The starting design is an antibody Fv set against a bacterial YlxR domain-containing protein.

Target sequence: MAKTRHIPERRCVACGQKLPKRDLIRVVRTPQGTVTVDPTGKGAGRGAYICTSSDCWSKGLSKGNLDRSLAVSISAEDRDRILDFYRQHVSGTTVTTQ

Starting design: VH: QVQLVQSGAEVKKPGSSVKVSCKASGYDINDYPINWVRQAPGQGLEYLGIITVLLGLINYNEKFKGRVTITADKSTSTAYMELSSLRSEDTAVYYCARFPDPTRSSKDYTAVWGQGTMVTVSS VL: DVVMTQSPLSLPVTLGQPASISCRSSQSLLNFDGFNALYWFQQRPGQSPRRLIYQASNRDSGVPDRFSGSGSGTDFTLKISRVEAEDVGVYYCMQTLQLPFTFGQGTKLEIK

This is the structural model for those sequences.
Amino acid sequence: MAKTRHIPERRCVACGQKLPKRDLIRVVRTPQGTVTVDPTGKGAGRGAYICTSSDCWSKGLSKGNLDRSLAVSISAEDRDRILDFYRQHVSGTTVTTQ
Amino acid sequence: QVQLVQSGAEVKKPGSSVKVSCKASGYDINDYPINWVRQAPGQGLEYLGIITVLLGLINYNEKFKGRVTITADKSTSTAYMELSSLRSEDTAVYYCARFPDPTRSSKDYTAVWGQGTMVTVSS
Amino acid sequence: DVVMTQSPLSLPVTLGQPASISCRSSQSLLNFDGFNALYWFQQRPGQSPRRLIYQASNRDSGVPDRFSGSGSGTDFTLKISRVEAEDVGVYYCMQTLQLPFTFGQGTKLEIK
């Protein structure tokens, strides 16, 4: 019989849902001030977590949820790069709950 | 030159499993998700699932719940799709494919399909 | 699941004439970034599929300009301005908005 393991949880900055950390995608403000997706979760700097929902990514990028959580105004260049990451790796990975 | 090269054709009995390999060359398998699609003889395309190696995300078409397993081995740049509890209606050509959207931050990336792997399920 | 419906399913065309294929989705494919999550594929006899169009209207590299995609939301069209012999095959639309990604039934284009 397998033993229960503690799984770290974080809240999605957009919807507030508490989920296992491994089910969330970390966005980090590096010590250099760059904001980028941190796929491994090991990057240095202040982190915010977001689930894979397109609705949550819209709020994170378009409604300032990431900016507020990271205490930074995300540059247009960083925002574009984060959006490109979403399109390539995240878009379409979530099943709609309806 | 980006390529996805698949393992060879297989003939299987009902109730068994098949594991199809998809070797990526000309790019890093971490950079783009690998999709799995099948096509029964004379039929249309049917989606099986996707692996996003960079994020460790794997998602399946619920129609195949519990029968499909998708994995990847970064060291050999190879993705795998295993279908278990095979039935005659699983007879199909199985494809792996990547579908990048060109972006500002990426080089000109081409959508690529593997050559297909025929899996025949018969008694 | 998002249902993708193609019409016609069989499309006989005279060489040099235009062809038009419709794809309709059961829900809007317009993503928050302003792009429609819709691809068009061509499958020639005996071959793997090939992507022609991404984001509903953008041609992939190496796709002849006689192919064009249009539409938004739930209604999409692939057009071939002048059909050539090499265009024989089956054409599929696919939505990439949400899992499972789903295909239309296919439209078989034939020279009559």

Numbering runs sequentially along each chain. The Fv straddles the target's last helix and the loop after it. Heavy-chain L54 and L55 cover target P39, F85 and H89, while light-chain F32 nestles among target S54, W57, S58, L83 and Y86. Salt bridges join heavy-chain R104 to target D80 and light-chain D33 to target R87.

All structures and binding effects here come from modelling, not measurement. Each trial alters the template, the best design so far, and is compared with it.

## Trial 1

Q: What does heavy-chain D31L + R104K do in CDR-H1 and CDR-H3?

A: Computed binding holds level, and the template stays. Position 31 hydrogen-bonds to target H89 through its backbone, which leucine preserves. Lysine keeps the positive charge and the salt bridge to target D80, though with less packing.

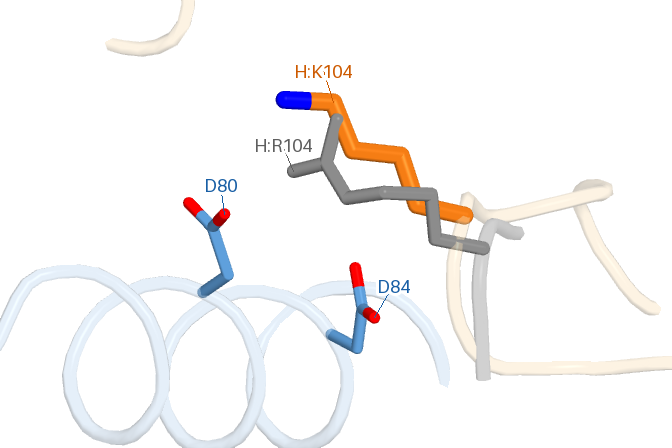
Heavy-chain R104K near target D80 and D84, with the old side chain gray, the new one orange and target residues blue. These views use one predicted model apiece and draw its polar contacts as dashes; the text goes by what most predictions agree on, which may be fewer bonds.

## Trial 2

Q: How does heavy-chain P100L fare in CDR-H3?

A: It underperforms in silico. Proline only grazes target Q88, yet the leucine variant cannot be placed reliably. The rigid proline ring may help shape the loop.

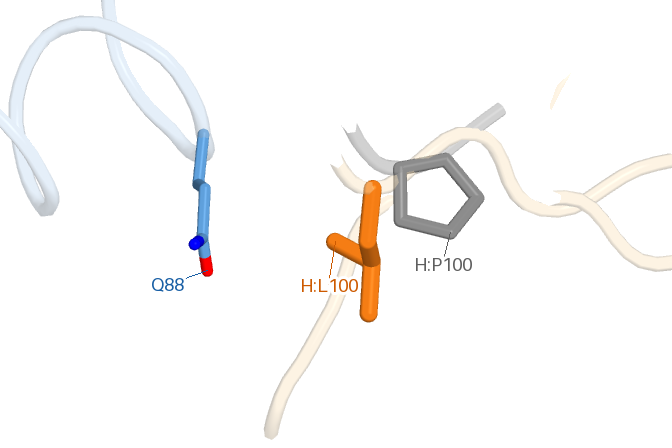
Heavy-chain P100L beside target Q88.

## Trial 3

Q: What follows from heavy-chain L55M in CDR-H2?

A: It is predicted to be harmless, but is not kept. Methionine retains leucine's contacts with target I25, F85 and H89 and loses P39, while heavy-chain L54 loses target H89. A flexible hydrophobic side chain seems adequate here.

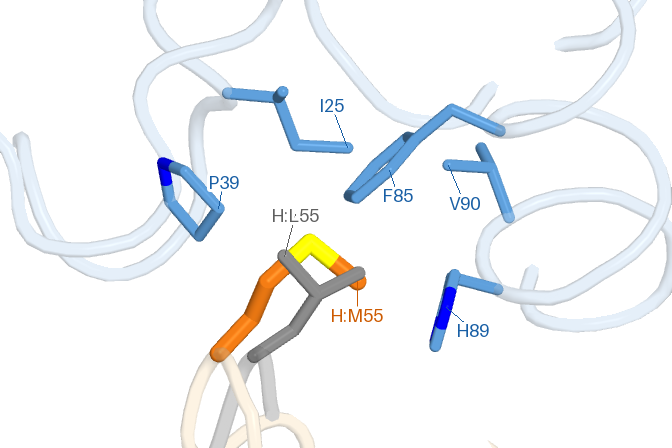
Heavy-chain L55M among target I25, P39, F85 and H89.

## Trial 4

Q: What happens with light-chain N31W in CDR-L1?

A: Computed binding goes down sharply. The small, polar asparagine hydrogen-bonds to target S91, and with tryptophan no dependable binding arrangement emerges. The large ring may crowd this part of the interface.

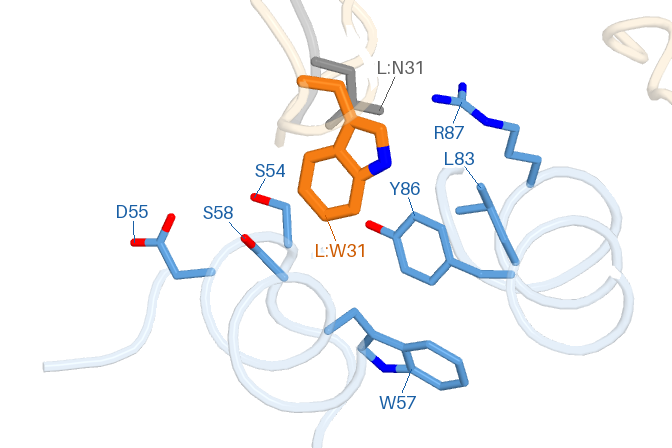
Light-chain N31W with target W57, Y86 and R87.

## Trial 5

Q: What is the effect of light-chain F32H + F35M, both in CDR-L1?

A: The predicted effect is strongly negative. In the template, F32 fills the patch around target W57, L83 and Y86, and F35 rests against target R87. The variant's placement is uncertain. Polar histidine may suit that largely hydrophobic patch poorly, but either substitution could be responsible.

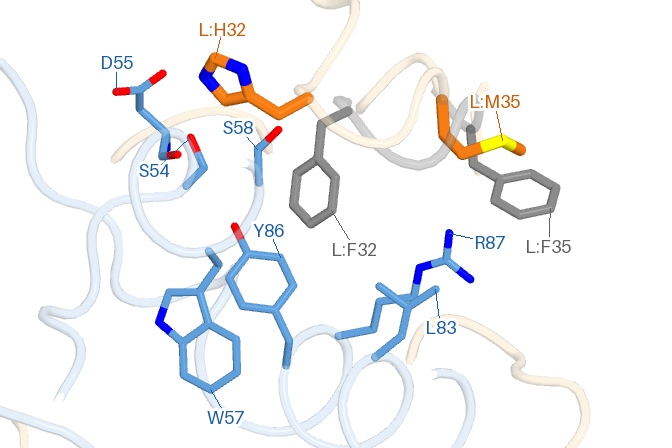
Light-chain F32H + F35M near target W57, L83, Y86 and R87.

## Trial 6

Q: How does heavy-chain L55F compare with the template?

A: It is predicted to be harmful. Leucine fits against target I25, P39, F85 and H89, whereas phenylalanine yields no trustworthy model of the complex. Since methionine is tolerated, the likely difficulty is the ring's rigid bulk.

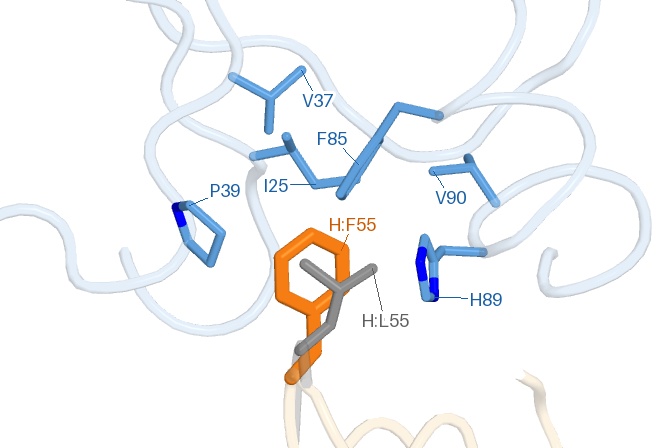
Heavy-chain L55F among target I25, P39, F85 and H89.

## Trial 7

Q: What does light-chain L99Q do in CDR-L3?

A: Computed binding goes up, and this becomes the template. Glutamine keeps the backbone-to-backbone hydrogen bond with target G92 and the contact with T93, and its amide adds a bond to the G92 backbone. A polar side chain plausibly suits this loop's available backbone groups. In the heavy chain, N59 and R104 gain hydrogen bonds to target T93 and D84 respectively, and T103 meets target Q88.

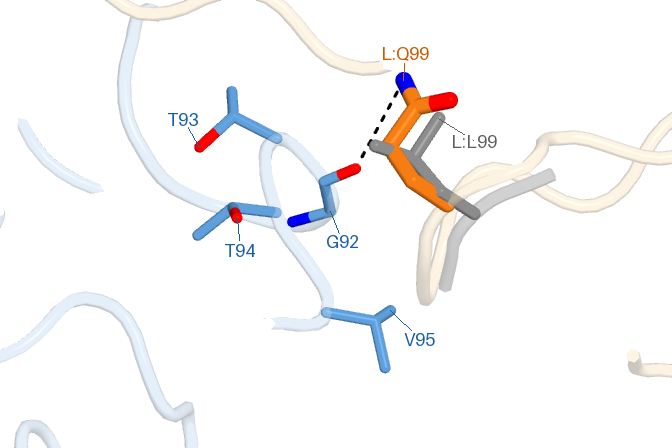
Light-chain L99Q alongside target G92, T93 and T94.

## Trial 8

Q: What comes of heavy-chain D101L in CDR-H3?

A: It outperforms the template in silico and is carried forward. In the template, aspartate has no stable target contact. Leucine lies against target R87 and makes a backbone hydrogen bond to Q88, probably benefiting from the arginine's hydrocarbon stem. The gain comes despite losing the heavy-chain N59 bond and light-chain Q99 contact with target T93, and the heavy-chain T103 contact with target Q88.

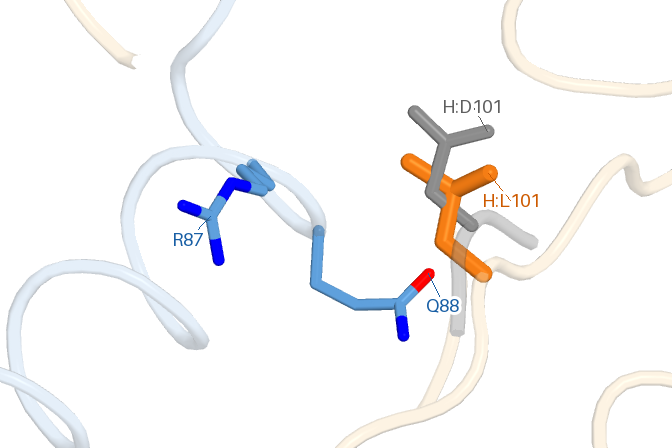
Heavy-chain D101L next to target R87 and Q88.

## Trial 9

Q: How does light-chain F35Y fare in CDR-L1?

A: The predicted effect is neutral, so the template stands. Either ring leans on target R87, and the added hydroxyl finds no evident partner. Heavy-chain N59 loses its packing with target T93.

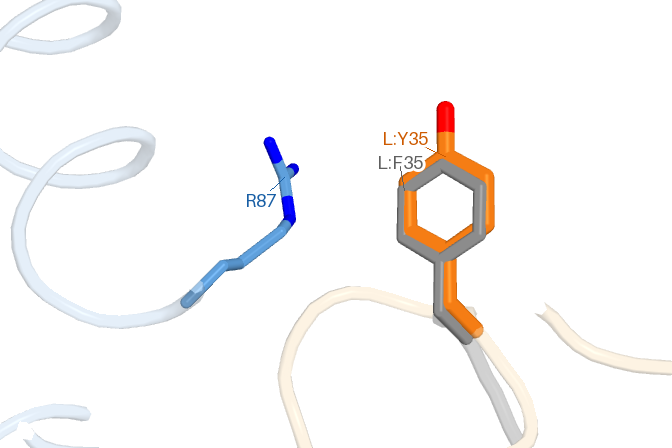
Light-chain F35Y beside target R87.

## Trial 10

Q: What happens with light-chain T96Q in CDR-L3?

A: Computed binding goes down. Threonine brushes target S91 and G92, and glutamine brushes only G92. Heavy-chain L101 also loses its packing against target R87, so the longer side chain may disturb neighbouring loops.

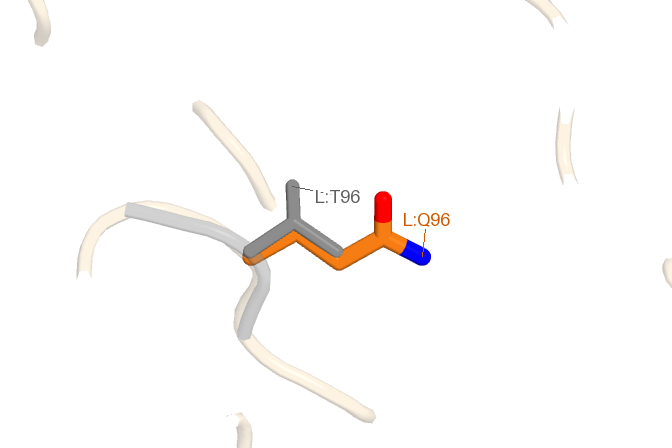
Light-chain T96Q, with no target residue near enough to draw.

## Trial 11

Q: What is the effect of light-chain F101Y in CDR-L3?

A: Computed binding is essentially unchanged, and phenylalanine stays. Tyrosine keeps the contact with target G92 and adds a hydrogen bond to the S91 backbone. That bond may only repay the cost of taking the hydroxyl out of water.

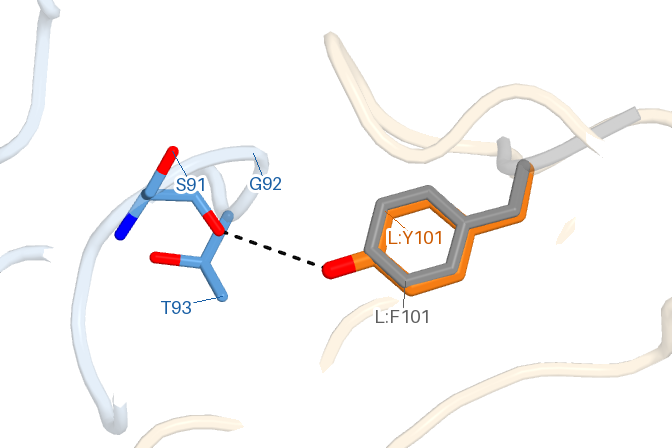
Light-chain F101Y near target S91, G92 and T93.

## Trial 12

Q: What does light-chain F35Y + A37Y do in CDR-L1?

A: The predicted effect is positive, and both substitutions enter the template. Y35 stays against target R87, while Y37 reaches target R87 and S91 where alanine made no lasting contact. As F35Y alone is neutral, the gain probably comes from Y37 filling space, perhaps with help from Y35. Elsewhere in the light chain, Q99 replaces F101 in packing against target G92, N31 loses its bond to target S91, and D33 keeps only its salt bridge to target R87.

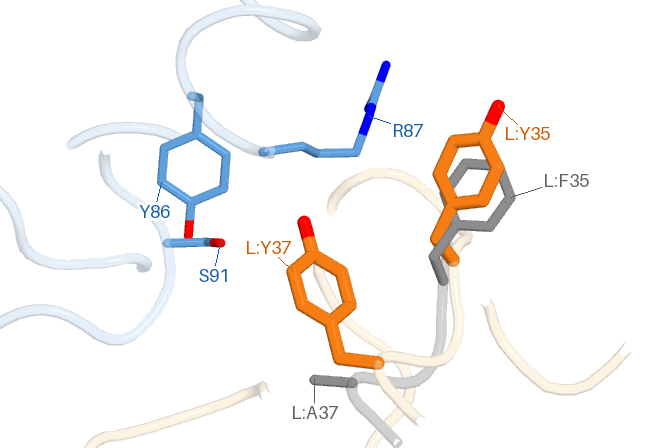
Light-chain F35Y + A37Y with target Y86, R87 and S91.

## Trial 13

Q: What follows from heavy-chain I58V in CDR-H2?

A: It ties with the template in silico and is not adopted. Neither side chain engages the target consistently, which probably explains why trimming a carbon matters little.

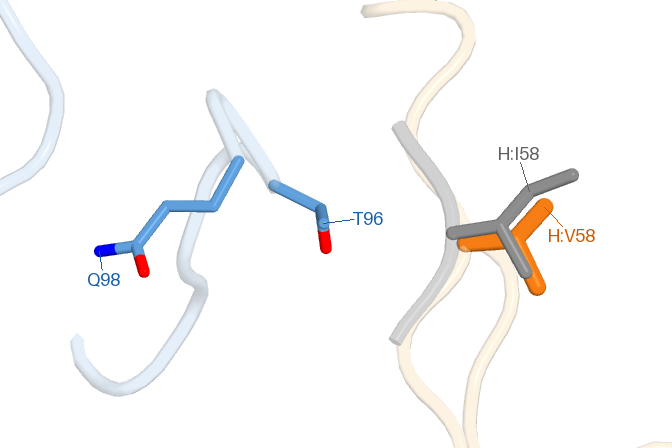
Heavy-chain I58V with target T96 and Q98.

## Trial 14

Q: How does heavy-chain Y32F + L54I fare in CDR-H1 and CDR-H2?

A: The pair is predicted to be harmless, and the template is retained. Phenylalanine meets target Q88 without the hydroxyl, and isoleucine covers target P39, F85 and H89 as leucine does. Heavy-chain L57 gains contact with target T93, while light-chain Y37 loses target R87.

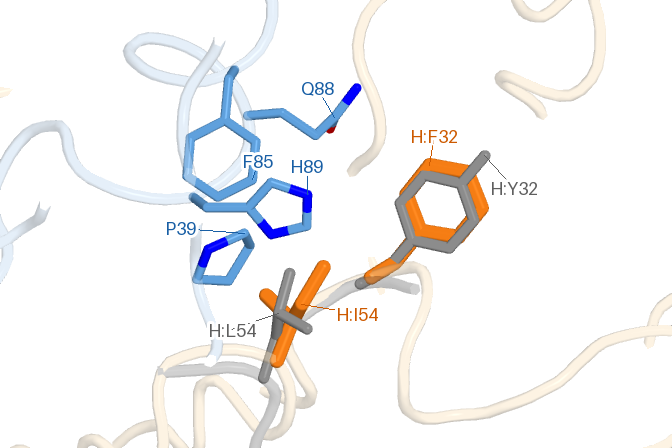
Heavy-chain Y32F + L54I near target P39, F85, Q88 and H89.

## Trial 15

Q: What comes of heavy-chain L54H + F99M in CDR-H2 and CDR-H3?

A: This variant underperforms in silico. Histidine keeps target P39 but gives up F85 and H89, while position 99 only skims target Q88 either way. Light-chain contacts with target G92 also rearrange. Lost hydrophobic packing at 54 is a plausible cause, though F99M may contribute.

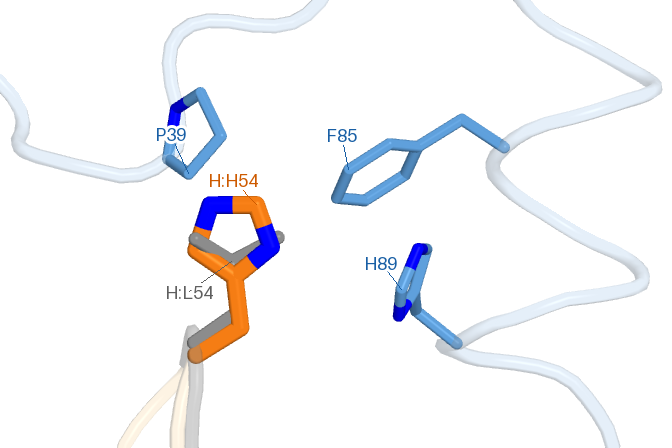
Heavy-chain L54H beside target P39, F85 and H89.

## Trial 16

Q: What does heavy-chain L57M + L101I do in CDR-H2 and CDR-H3?

A: Computed binding stays about the same, leaving the template in place. Methionine reaches target D23, I25, T52 and T93, where leucine only grazed the last two. Isoleucine preserves the contacts with target R87 and Q88, and heavy-chain T52 loses target H89. Broader contact brings no net predicted gain.

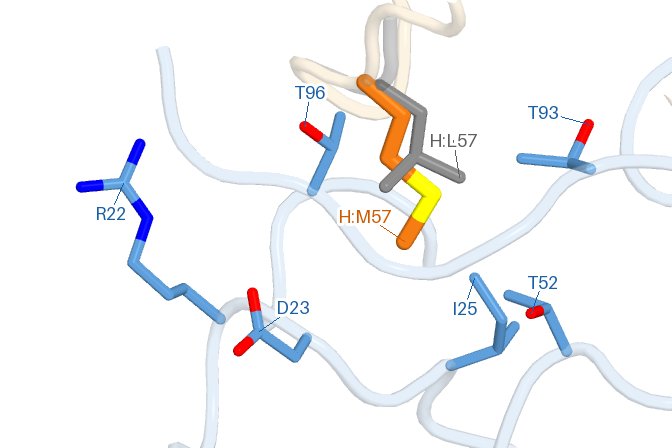
Heavy-chain L57M among target D23, I25, T52 and T93.

## Trial 17

Q: What happens with light-chain F32V + D33E in CDR-L1?

A: The pair is predicted to be very harmful. Valine loses target W57, L83 and Y86 and scarcely reaches S54 and S58. Glutamate keeps the salt bridge to target R87 and adds contact with L83. Light-chain Y35 and Y37 gain hydrogen bonds, while light-chain N31 and heavy-chain N59 lose theirs. Removing the aromatic ring is the likeliest cause, although neither substitution is tested alone.

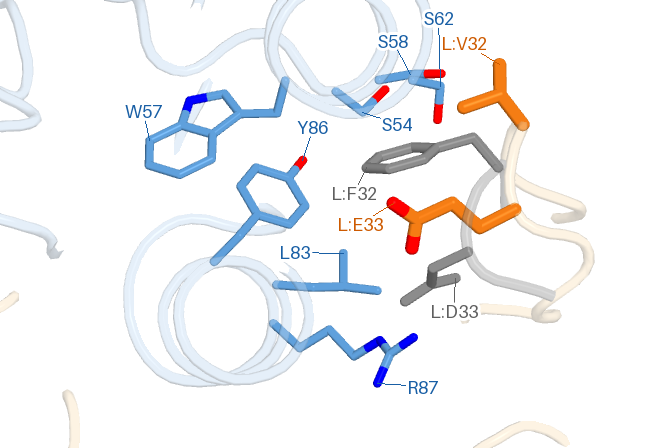
Light-chain F32V + D33E near target W57, L83, Y86 and R87.

## The overall best and what the target wants

The best design is the template from trial 12, carrying heavy-chain D101L and light-chain F35Y + A37Y + L99Q. It far outperforms the start in silico, and its interface is modelled with confidence.

Final design: VH: QVQLVQSGAEVKKPGSSVKVSCKASGYDINDYPINWVRQAPGQGLEYLGIITVLLGLINYNEKFKGRVTITADKSTSTAYMELSSLRSEDTAVYYCARFPLPTRSSKDYTAVWGQGTMVTVSS VL: DVVMTQSPLSLPVTLGQPASISCRSSQSLLNFDGYNYLYWFQQRPGQSPRRLIYQASNRDSGVPDRFSGSGSGTDFTLKISRVEAEDVGVYYCMQTLQQPFTFGQGTKLEIK

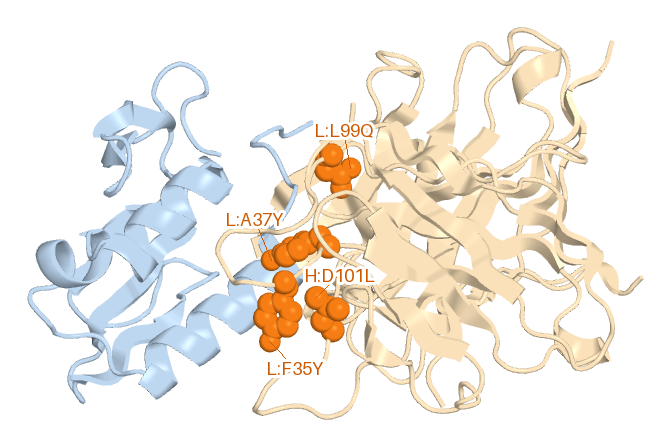
The final complex, with the target pale blue, the binder pale orange and side chains that differ from the start as orange spheres.

The predictions favor hydrophobic cover on both sides of the target's last helix: phenylalanine at light-chain 32 against target W57, L83 and Y86, and nonaromatic hydrophobic residues at heavy-chain 54 and 55 against target P39, F85 and H89. Around target R87, they favor leucine or isoleucine at heavy-chain 101, aromatic rings at light-chain 35 and 37, and a retained acid at light-chain 33. Glutamine at light-chain 99 suits the backbone at target G92, and either arginine or lysine at heavy-chain 104 pairs with target D80.

The predictions argue against tryptophan at light-chain 31, glutamine at light-chain 96, phenylalanine at heavy-chain 55 and leucine in place of heavy-chain P100. Less certainly, because the evidence comes from paired substitutions, they also disfavor small or polar residues at light-chain 32 and histidine at heavy-chain 54.